The target is a DUF2783 domain-containing protein, possibly just one domain of it: MTLNTQPNLARPDDFYEALIDMHRDLDDAQSQSANAQLILLLANHIGDHATLLEAIRYAREGVIDMPARNGEARPLAA

The starting binder is a nanobody, numbered sequentially along its chain: QVQLVESGGGLVQAGGSLRLSCGASGTTSSWSLMGWYRQASGKQRELVASIFHSGRTNYADSVKGRFTISRDNAKNTVYLQMNSLKPEDTAVYYCKAVEFEIPFEIDYWGQGTQVTVSS

All structures and binding outcomes here are computed predictions, not laboratory measurements.

What happens when the binder's CDR3 loop takes the mutations Glu101Gly and Glu105Gly?

Result: The candidate underperforms in silico, so the starting sequence remains the working design. Binder Glu101 has no steady contact to lose, but Glu105 hydrogen-bonds to target Tyr16, rests against Leu76, and holds Arg74 through a salt bridge and a backbone hydrogen bond. Gly105 keeps none of this, and the glycines may also loosen the loop.

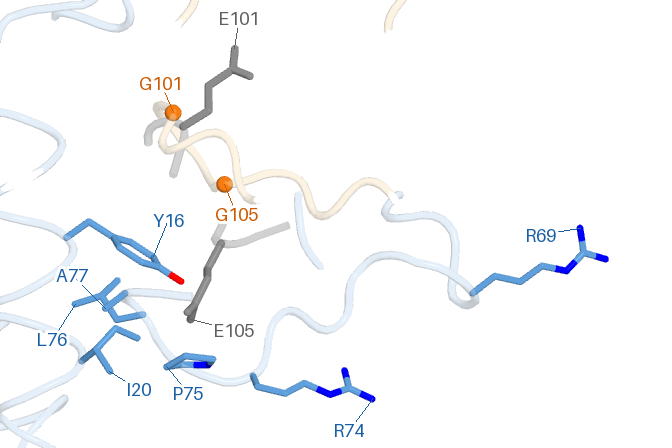
Glu105Gly and Glu101Gly, with old side chains in gray, new residues in orange, and target residues including Tyr16, Arg69 and Arg74 in blue. The close-ups each come from a single predicted structure, whose polar contacts are dashed; only those that persist from model to model count as bonds in the text.

How does the binder fare with Phe100Tyr and Ile102Trp, also in CDR3?

Result: The pair is predicted to impair binding severely. Binder Phe100 nestles among target Leu9, Pro12, Phe15 and Tyr16, and Ile102 also touches Leu9. The candidate cannot be placed reliably; this largely nonpolar patch may not accommodate the added hydroxyl, the bulkier ring, or both.

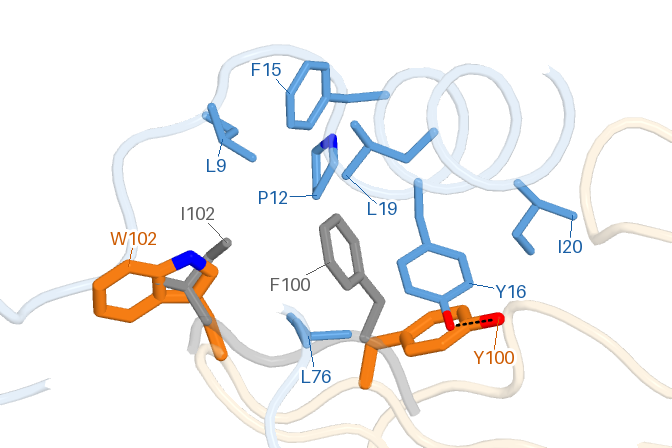
Phe100Tyr and Ile102Trp beside target Leu9, Pro12, Phe15 and Tyr16.

What comes of pairing Arg56Asp in CDR2 with Ile106Trp in CDR3?

Result: This candidate outperforms the working design in silico and replaces it. Where binder Ile106 touches only target Gly71 and Ala73, tryptophan also covers Met66, Pro67, Arg69 and Glu72. Binder Asp56 gives up salt bridges to target Glu17 and Asp21 and puts a negative charge near Glu17. The broad ring plausibly outweighs that cost, though the mutations are not tested separately.

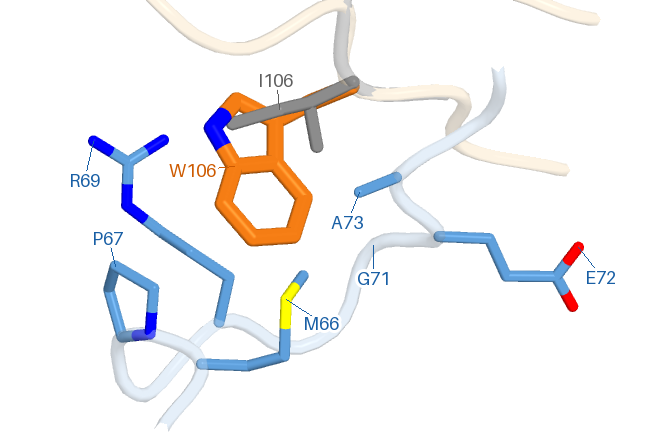
Ile106Trp with target Met66, Pro67, Arg69, Gly71, Glu72 and Ala73.

What do Glu101Asp and Glu105Phe do in CDR3?

Result: Predicted binding is essentially unchanged, and the working design stays. Binder Glu101 now has a salt bridge to target Arg69, which aspartate preserves. Phe105 loses the hydrogen bond to target Tyr16 and the salt bridge to Arg74, but keeps the backbone bond and lies against Tyr16, Leu19 and Leu76. Nonpolar contact may make up for the lost polar bonds.

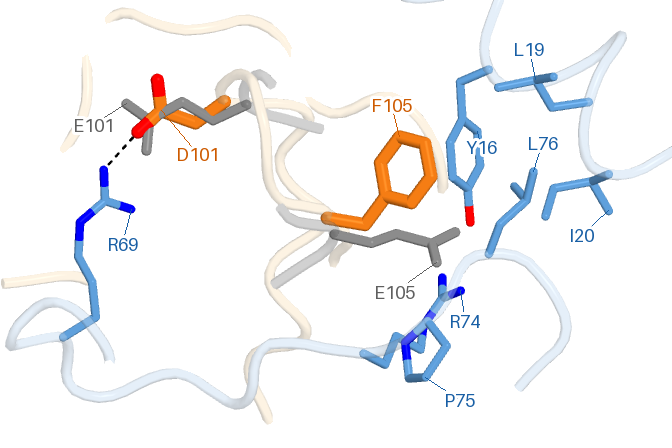
Glu105Phe and Glu101Asp near target Tyr16, Leu19, Arg69, Arg74 and Leu76.

How does CDR3 respond to Phe100Tyr with Tyr108Met?

Result: The combination is computed to be strongly unfavorable. In the working design, binder Tyr108 hydrogen-bonds to target Arg69 and leans on Asn70 and Gly71, while Phe100 occupies the nonpolar patch. No dependable binding arrangement emerges for the candidate. Its overlap with the earlier Phe100Tyr candidate casts suspicion on the hydroxyl without isolating it.

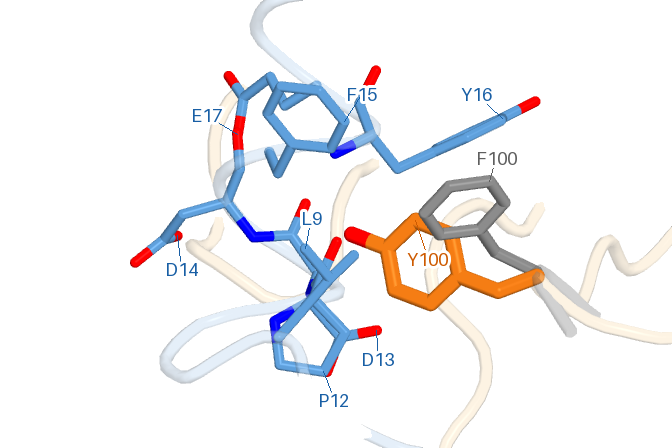
Phe100Tyr, overlaid on the earlier design's pose, near target Leu9, Pro12, Phe15 and Tyr16.

What is the effect of Glu101Trp alone in CDR3?

Result: It underperforms badly in silico. Tryptophan cannot reproduce the salt bridge from binder Glu101 to target Arg69, and the binder's placement becomes uncertain. Lost charge, added bulk or both could be responsible.

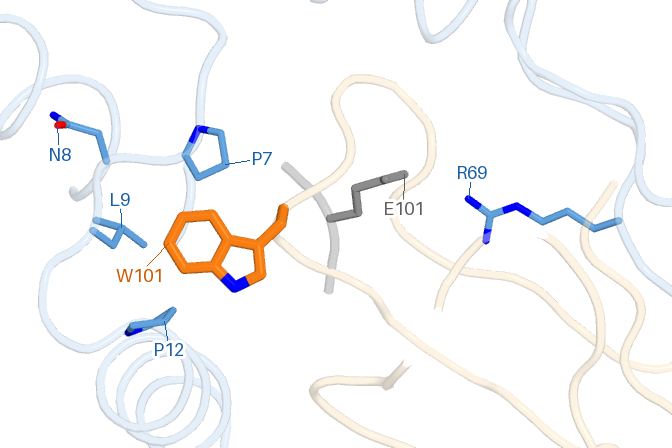
Glu101Trp with target Pro7, Asn8, Leu9, Pro12 and Arg69.

Where do the CDR3 mutations Glu105Asp and Trp106Tyr lead?

Result: Together they are predicted to impair binding. Binder Asp105 retains the bonds to target Tyr16 and Arg74, and Pro103 gains a backbone bond to target Leu76. Tyr106, however, reaches only target Pro67, Arg69 and Ala73, letting go of Met66, Gly71 and Glu72. The smaller ring's reduced coverage seems the likelier cause.

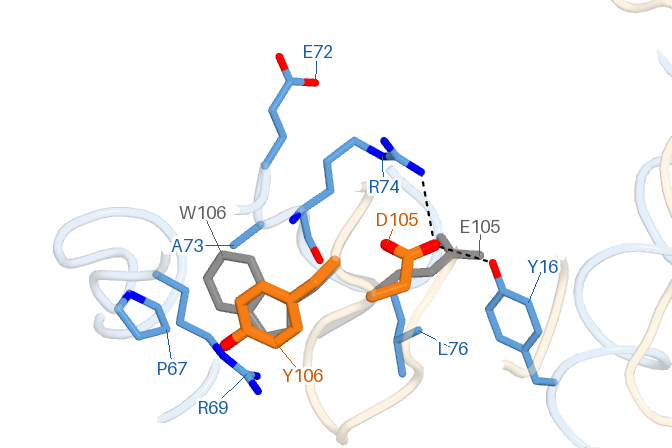
Glu105Asp and Trp106Tyr among target Tyr16, Pro67, Arg69, Ala73 and Arg74.

What about Leu33Ile in CDR1 with His53Val in CDR2?

Result: The computed effect is highly unfavorable. Binder Leu33 sits against target Tyr16, and His53 against target Asp13. Both replacements branch close to the backbone, which might disturb the fit, but without a trustworthy structure the contacts cannot settle the cause.

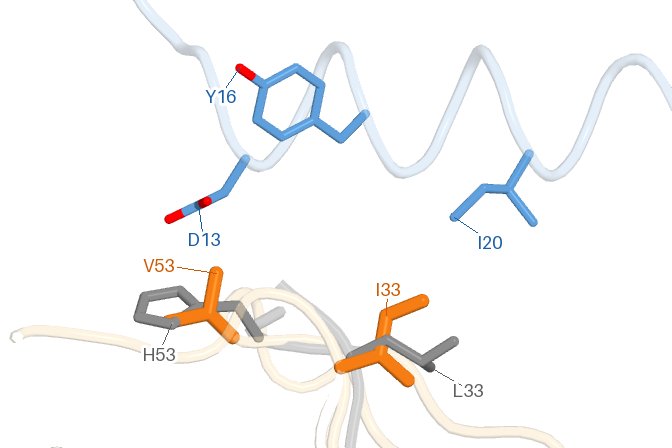
Leu33Ile and His53Val near target Asp13, Tyr16 and Ile20.

How does Phe52Leu in CDR2 do by itself?

Result: This mutation is predicted to impair binding sharply. Binder Phe52 lies across Tyr16, Glu17 and Ile20 on a target helix, and with leucine no convincing complex forms. Since leucine is also hydrophobic, the ring's size and flat shape probably matter.

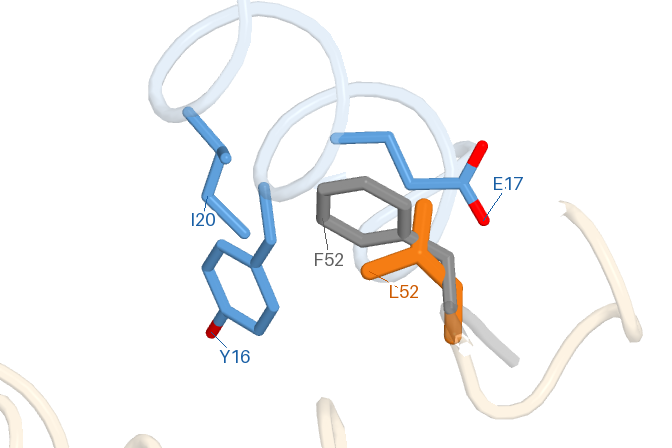
Phe52Leu facing target Tyr16, Glu17 and Ile20.

What follows from Phe52Ser in CDR2 plus Trp106Ile in CDR3?

Result: The candidate underperforms by a wide margin in silico. It removes one binder ring from the target helix and another from the target loop between Met66 and Ala73, and its position is left unresolved. The smaller side chains presumably cover too little surface.

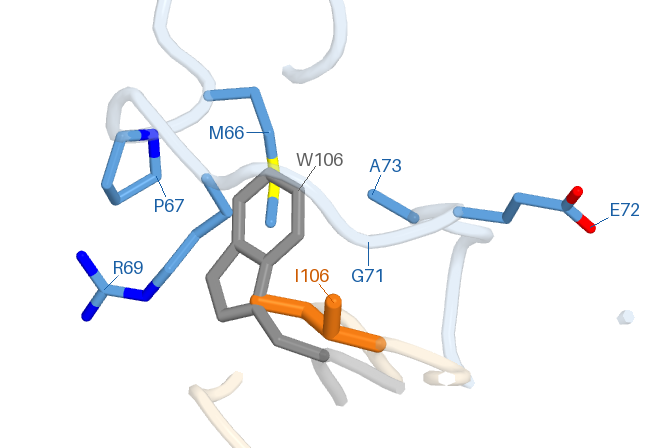
Trp106Ile alongside target Met66, Pro67, Arg69 and Ala73.

What happens with Asp56Ser in CDR2, together with Glu105Lys and Asp107Glu in CDR3?

Result: The set is predicted to improve binding, and all three enter the working design. Binder Ser56 hydrogen-bonds to target Glu17, where aspartate presents a like charge. Lys105 keeps the backbone bond to target Arg74 and adds hydrogen bonds to the backbone of Pro75, Leu76 and Ala78, while Glu107 keeps the backbone bond to target Glu72. The salt bridges to Arg74 and some contact with target Tyr16 disappear. Relieved repulsion and new hydrogen bonds may more than compensate, but no single mutation can be credited.

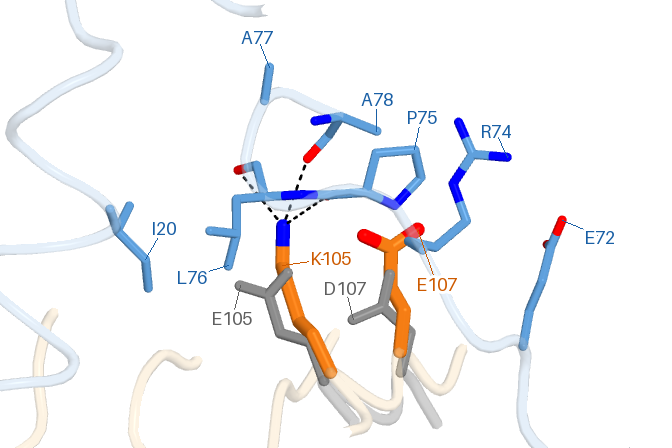
Glu105Lys and Asp107Glu with target Glu72, Arg74, Pro75, Leu76 and Ala78.

What does Ser56Arg, a return to the starting residue in CDR2, do?

Result: It is computed to be favorable and is carried forward. Binder Arg56 replaces the hydrogen bond to target Glu17 with salt bridges to Glu17 and Asp21. A long, positive side chain appears to suit this acidic face of the helix, despite target Arg24 nearby.

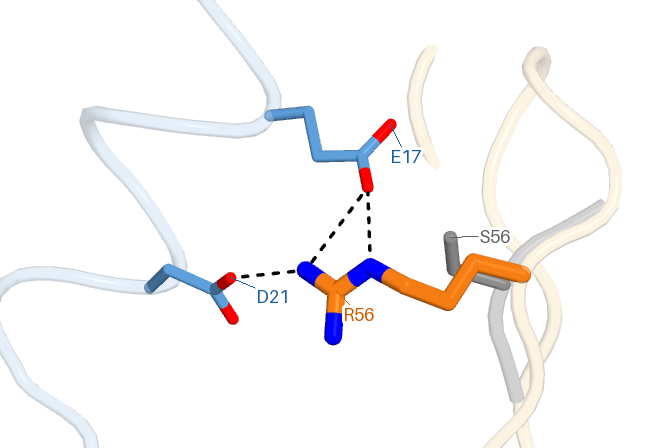
Ser56Arg opposite target Glu17 and Asp21.

How does the binder handle Phe52Asp in CDR2 with Glu101Trp and Tyr108Ser in CDR3?

Result: In silico, the candidate greatly underperforms. It removes the binder's rings from target Ile20 and Asn70, along with the charge facing target Arg69, and yields no credible placement. Asp52 might also repel target Glu17, although Glu101Trp alone already carries a large predicted penalty.

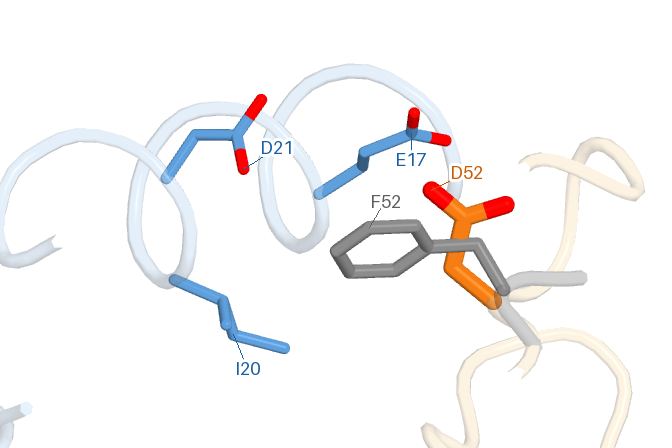
Phe52Asp, superimposed on the earlier design's pose, with target Glu17, Ile20 and Asp21.

What changes with Ser32Phe in CDR1?

Result: The mutation is computed to be unfavorable. Binder Ser32 only grazes target Tyr16, whereas phenylalanine presses against Tyr16, Glu17 and Ile20. Meanwhile, binder Ser30 loses its hydrogen bond to target Asp13. The ring may shift CDR1 enough to cancel the value of its extra contact.

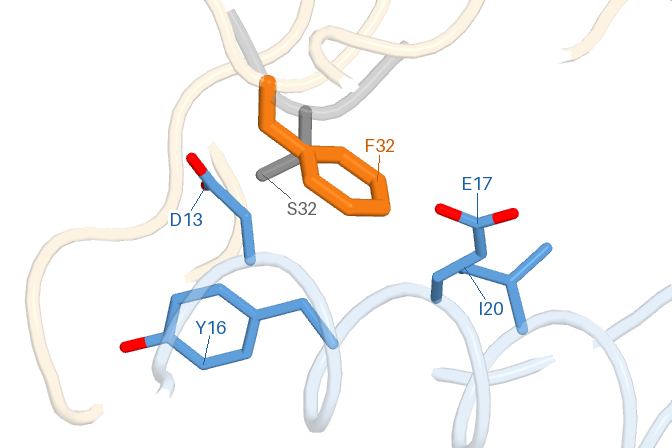
Ser32Phe next to target Asp13, Tyr16, Glu17 and Ile20.

How do Glu101Gln and Tyr108Leu in CDR3 compare with the working design?

Result: They are predicted to impair binding substantially. Neutral Gln101 loses the salt bridge to target Arg69, and Leu108 fails to maintain tyrosine's contact with target Asn70 and Gly71. Hydrogen bonds from binder Gln1 and Ser30 also vanish, suggesting a wider disturbance.

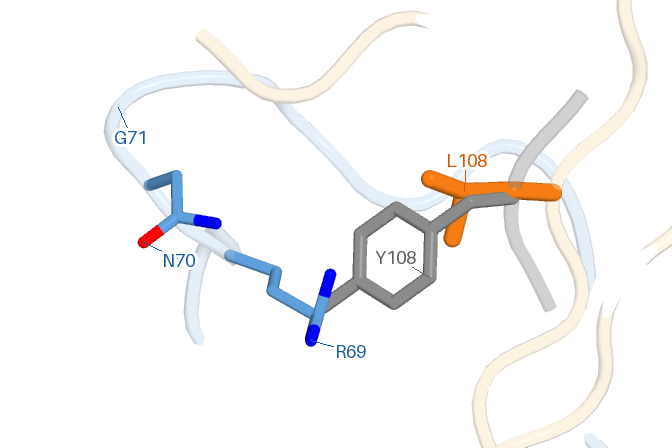
Tyr108Leu beside target Arg69, Asn70 and Gly71.

What if CDR3 carries Phe100Leu, Lys105Val and Tyr108Thr?

Result: This trio is computed to be very unfavorable. In the working design, binder Phe100 now meets target Tyr16, Ile20 and Leu76, Lys105 bonds to the backbone of target Arg74 and Pro75, and Tyr108 covers target Asn70 and Gly71. The shorter replacements may lack the reach, but the modelled complex is too uncertain to tell.

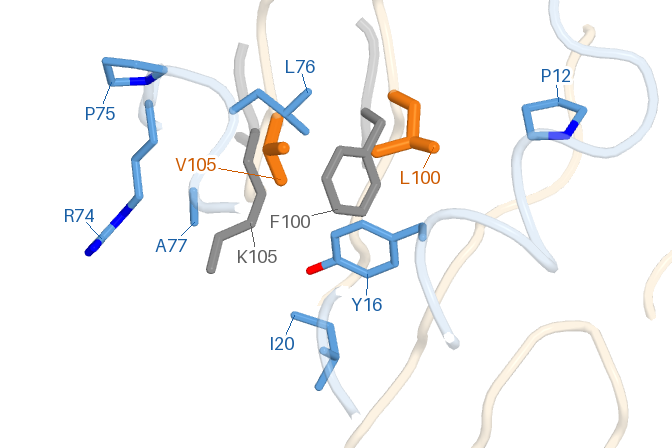
Lys105Val and Phe100Leu among target Tyr16, Ile20, Arg74, Pro75 and Leu76.

What is the outcome of Phe52Val in CDR2 with Ile102Ala in CDR3?

Result: The pair underperforms heavily in silico. Binder Ile102 merely brushes target Leu9 and Tyr16, whereas Phe52 rests on target Glu17 and Ile20. No clear binding mode is found, and the Phe52Leu result makes the missing ring the stronger suspect.

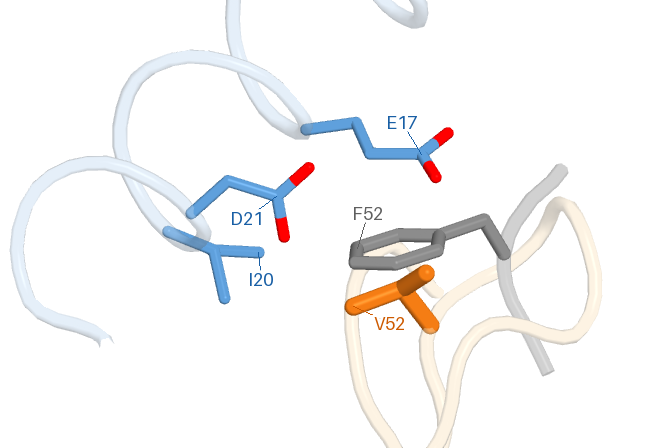
Phe52Val near target Glu17, Ile20 and Asp21.

How do Ser54Leu in CDR2 and Phe100Ala in CDR3 play out?

Result: They are predicted to impair binding greatly. Leucine lacks the hydroxyl that lets binder Ser54 hydrogen-bond to target Glu17, and alanine is probably too small to span target Tyr16, Ile20 and Leu76. The candidate has no reliable orientation, and either loss could contribute.

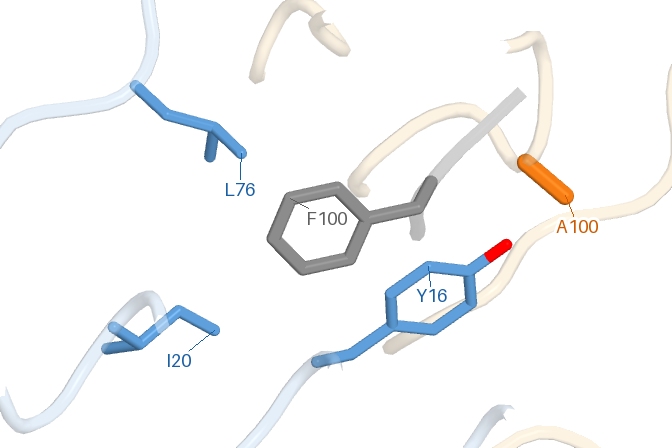
Phe100Ala with target Tyr16, Ile20 and Leu76.

The best design overall is the working design reached with Ser56Arg. It differs from the start by Glu105Lys, Ile106Trp and Asp107Glu, far outperforms it in silico, and has a confidently predicted interface.

Its sequence is: QVQLVESGGGLVQAGGSLRLSCGASGTTSSWSLMGWYRQASGKQRELVASIFHSGRTNYADSVKGRFTISRDNAKNTVYLQMNSLKPEDTAVYYCKAVEFEIPFKWEYWGQGTQVTVSS

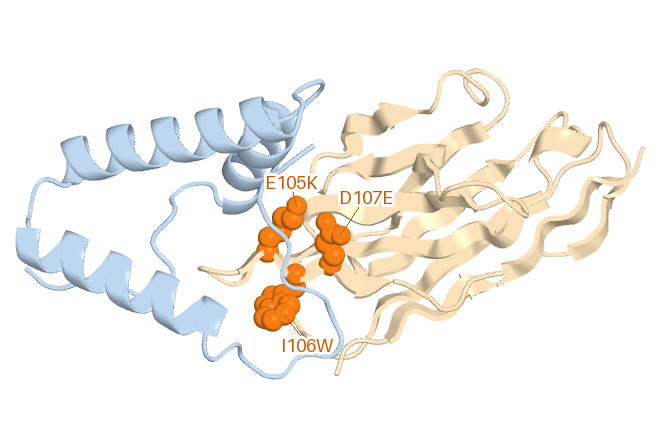
The whole final complex, with the target in pale blue, the binder in pale orange, and side chains that differ from the start as orange spheres.

The predictions favor a binder that grips both the target helix from Asp13 to Asp21 and the target loop from Met66 to Leu76. On the helix, they favor phenylalanine at binder positions 52 and 100, with the direct evidence at 52. Around these rings, binder Arg56 supplies positive charge for target Glu17 and Asp21, while Ser30, His53 and Ser54 offer hydrogen bonds to target Asp13 or Glu17.

Along the loop, they favor a broad tryptophan at binder position 106, an acid at 101 facing target Arg69, and tyrosine at 108, although 106 and 108 change only alongside other positions. Binder positions 105 and 107 pair with the target backbone, and 105 appears to accept quite different side chains while that pairing survives.

The mutations to avoid, on these predictions, are those that replace the binder's rings at 52, 100, 106 or 108, remove the charge at 101, put glycines at 101 and 105, or add bulk at 32. Even conservative swaps such as Phe52Leu, or Leu33Ile with His53Val, can carry a large computed cost.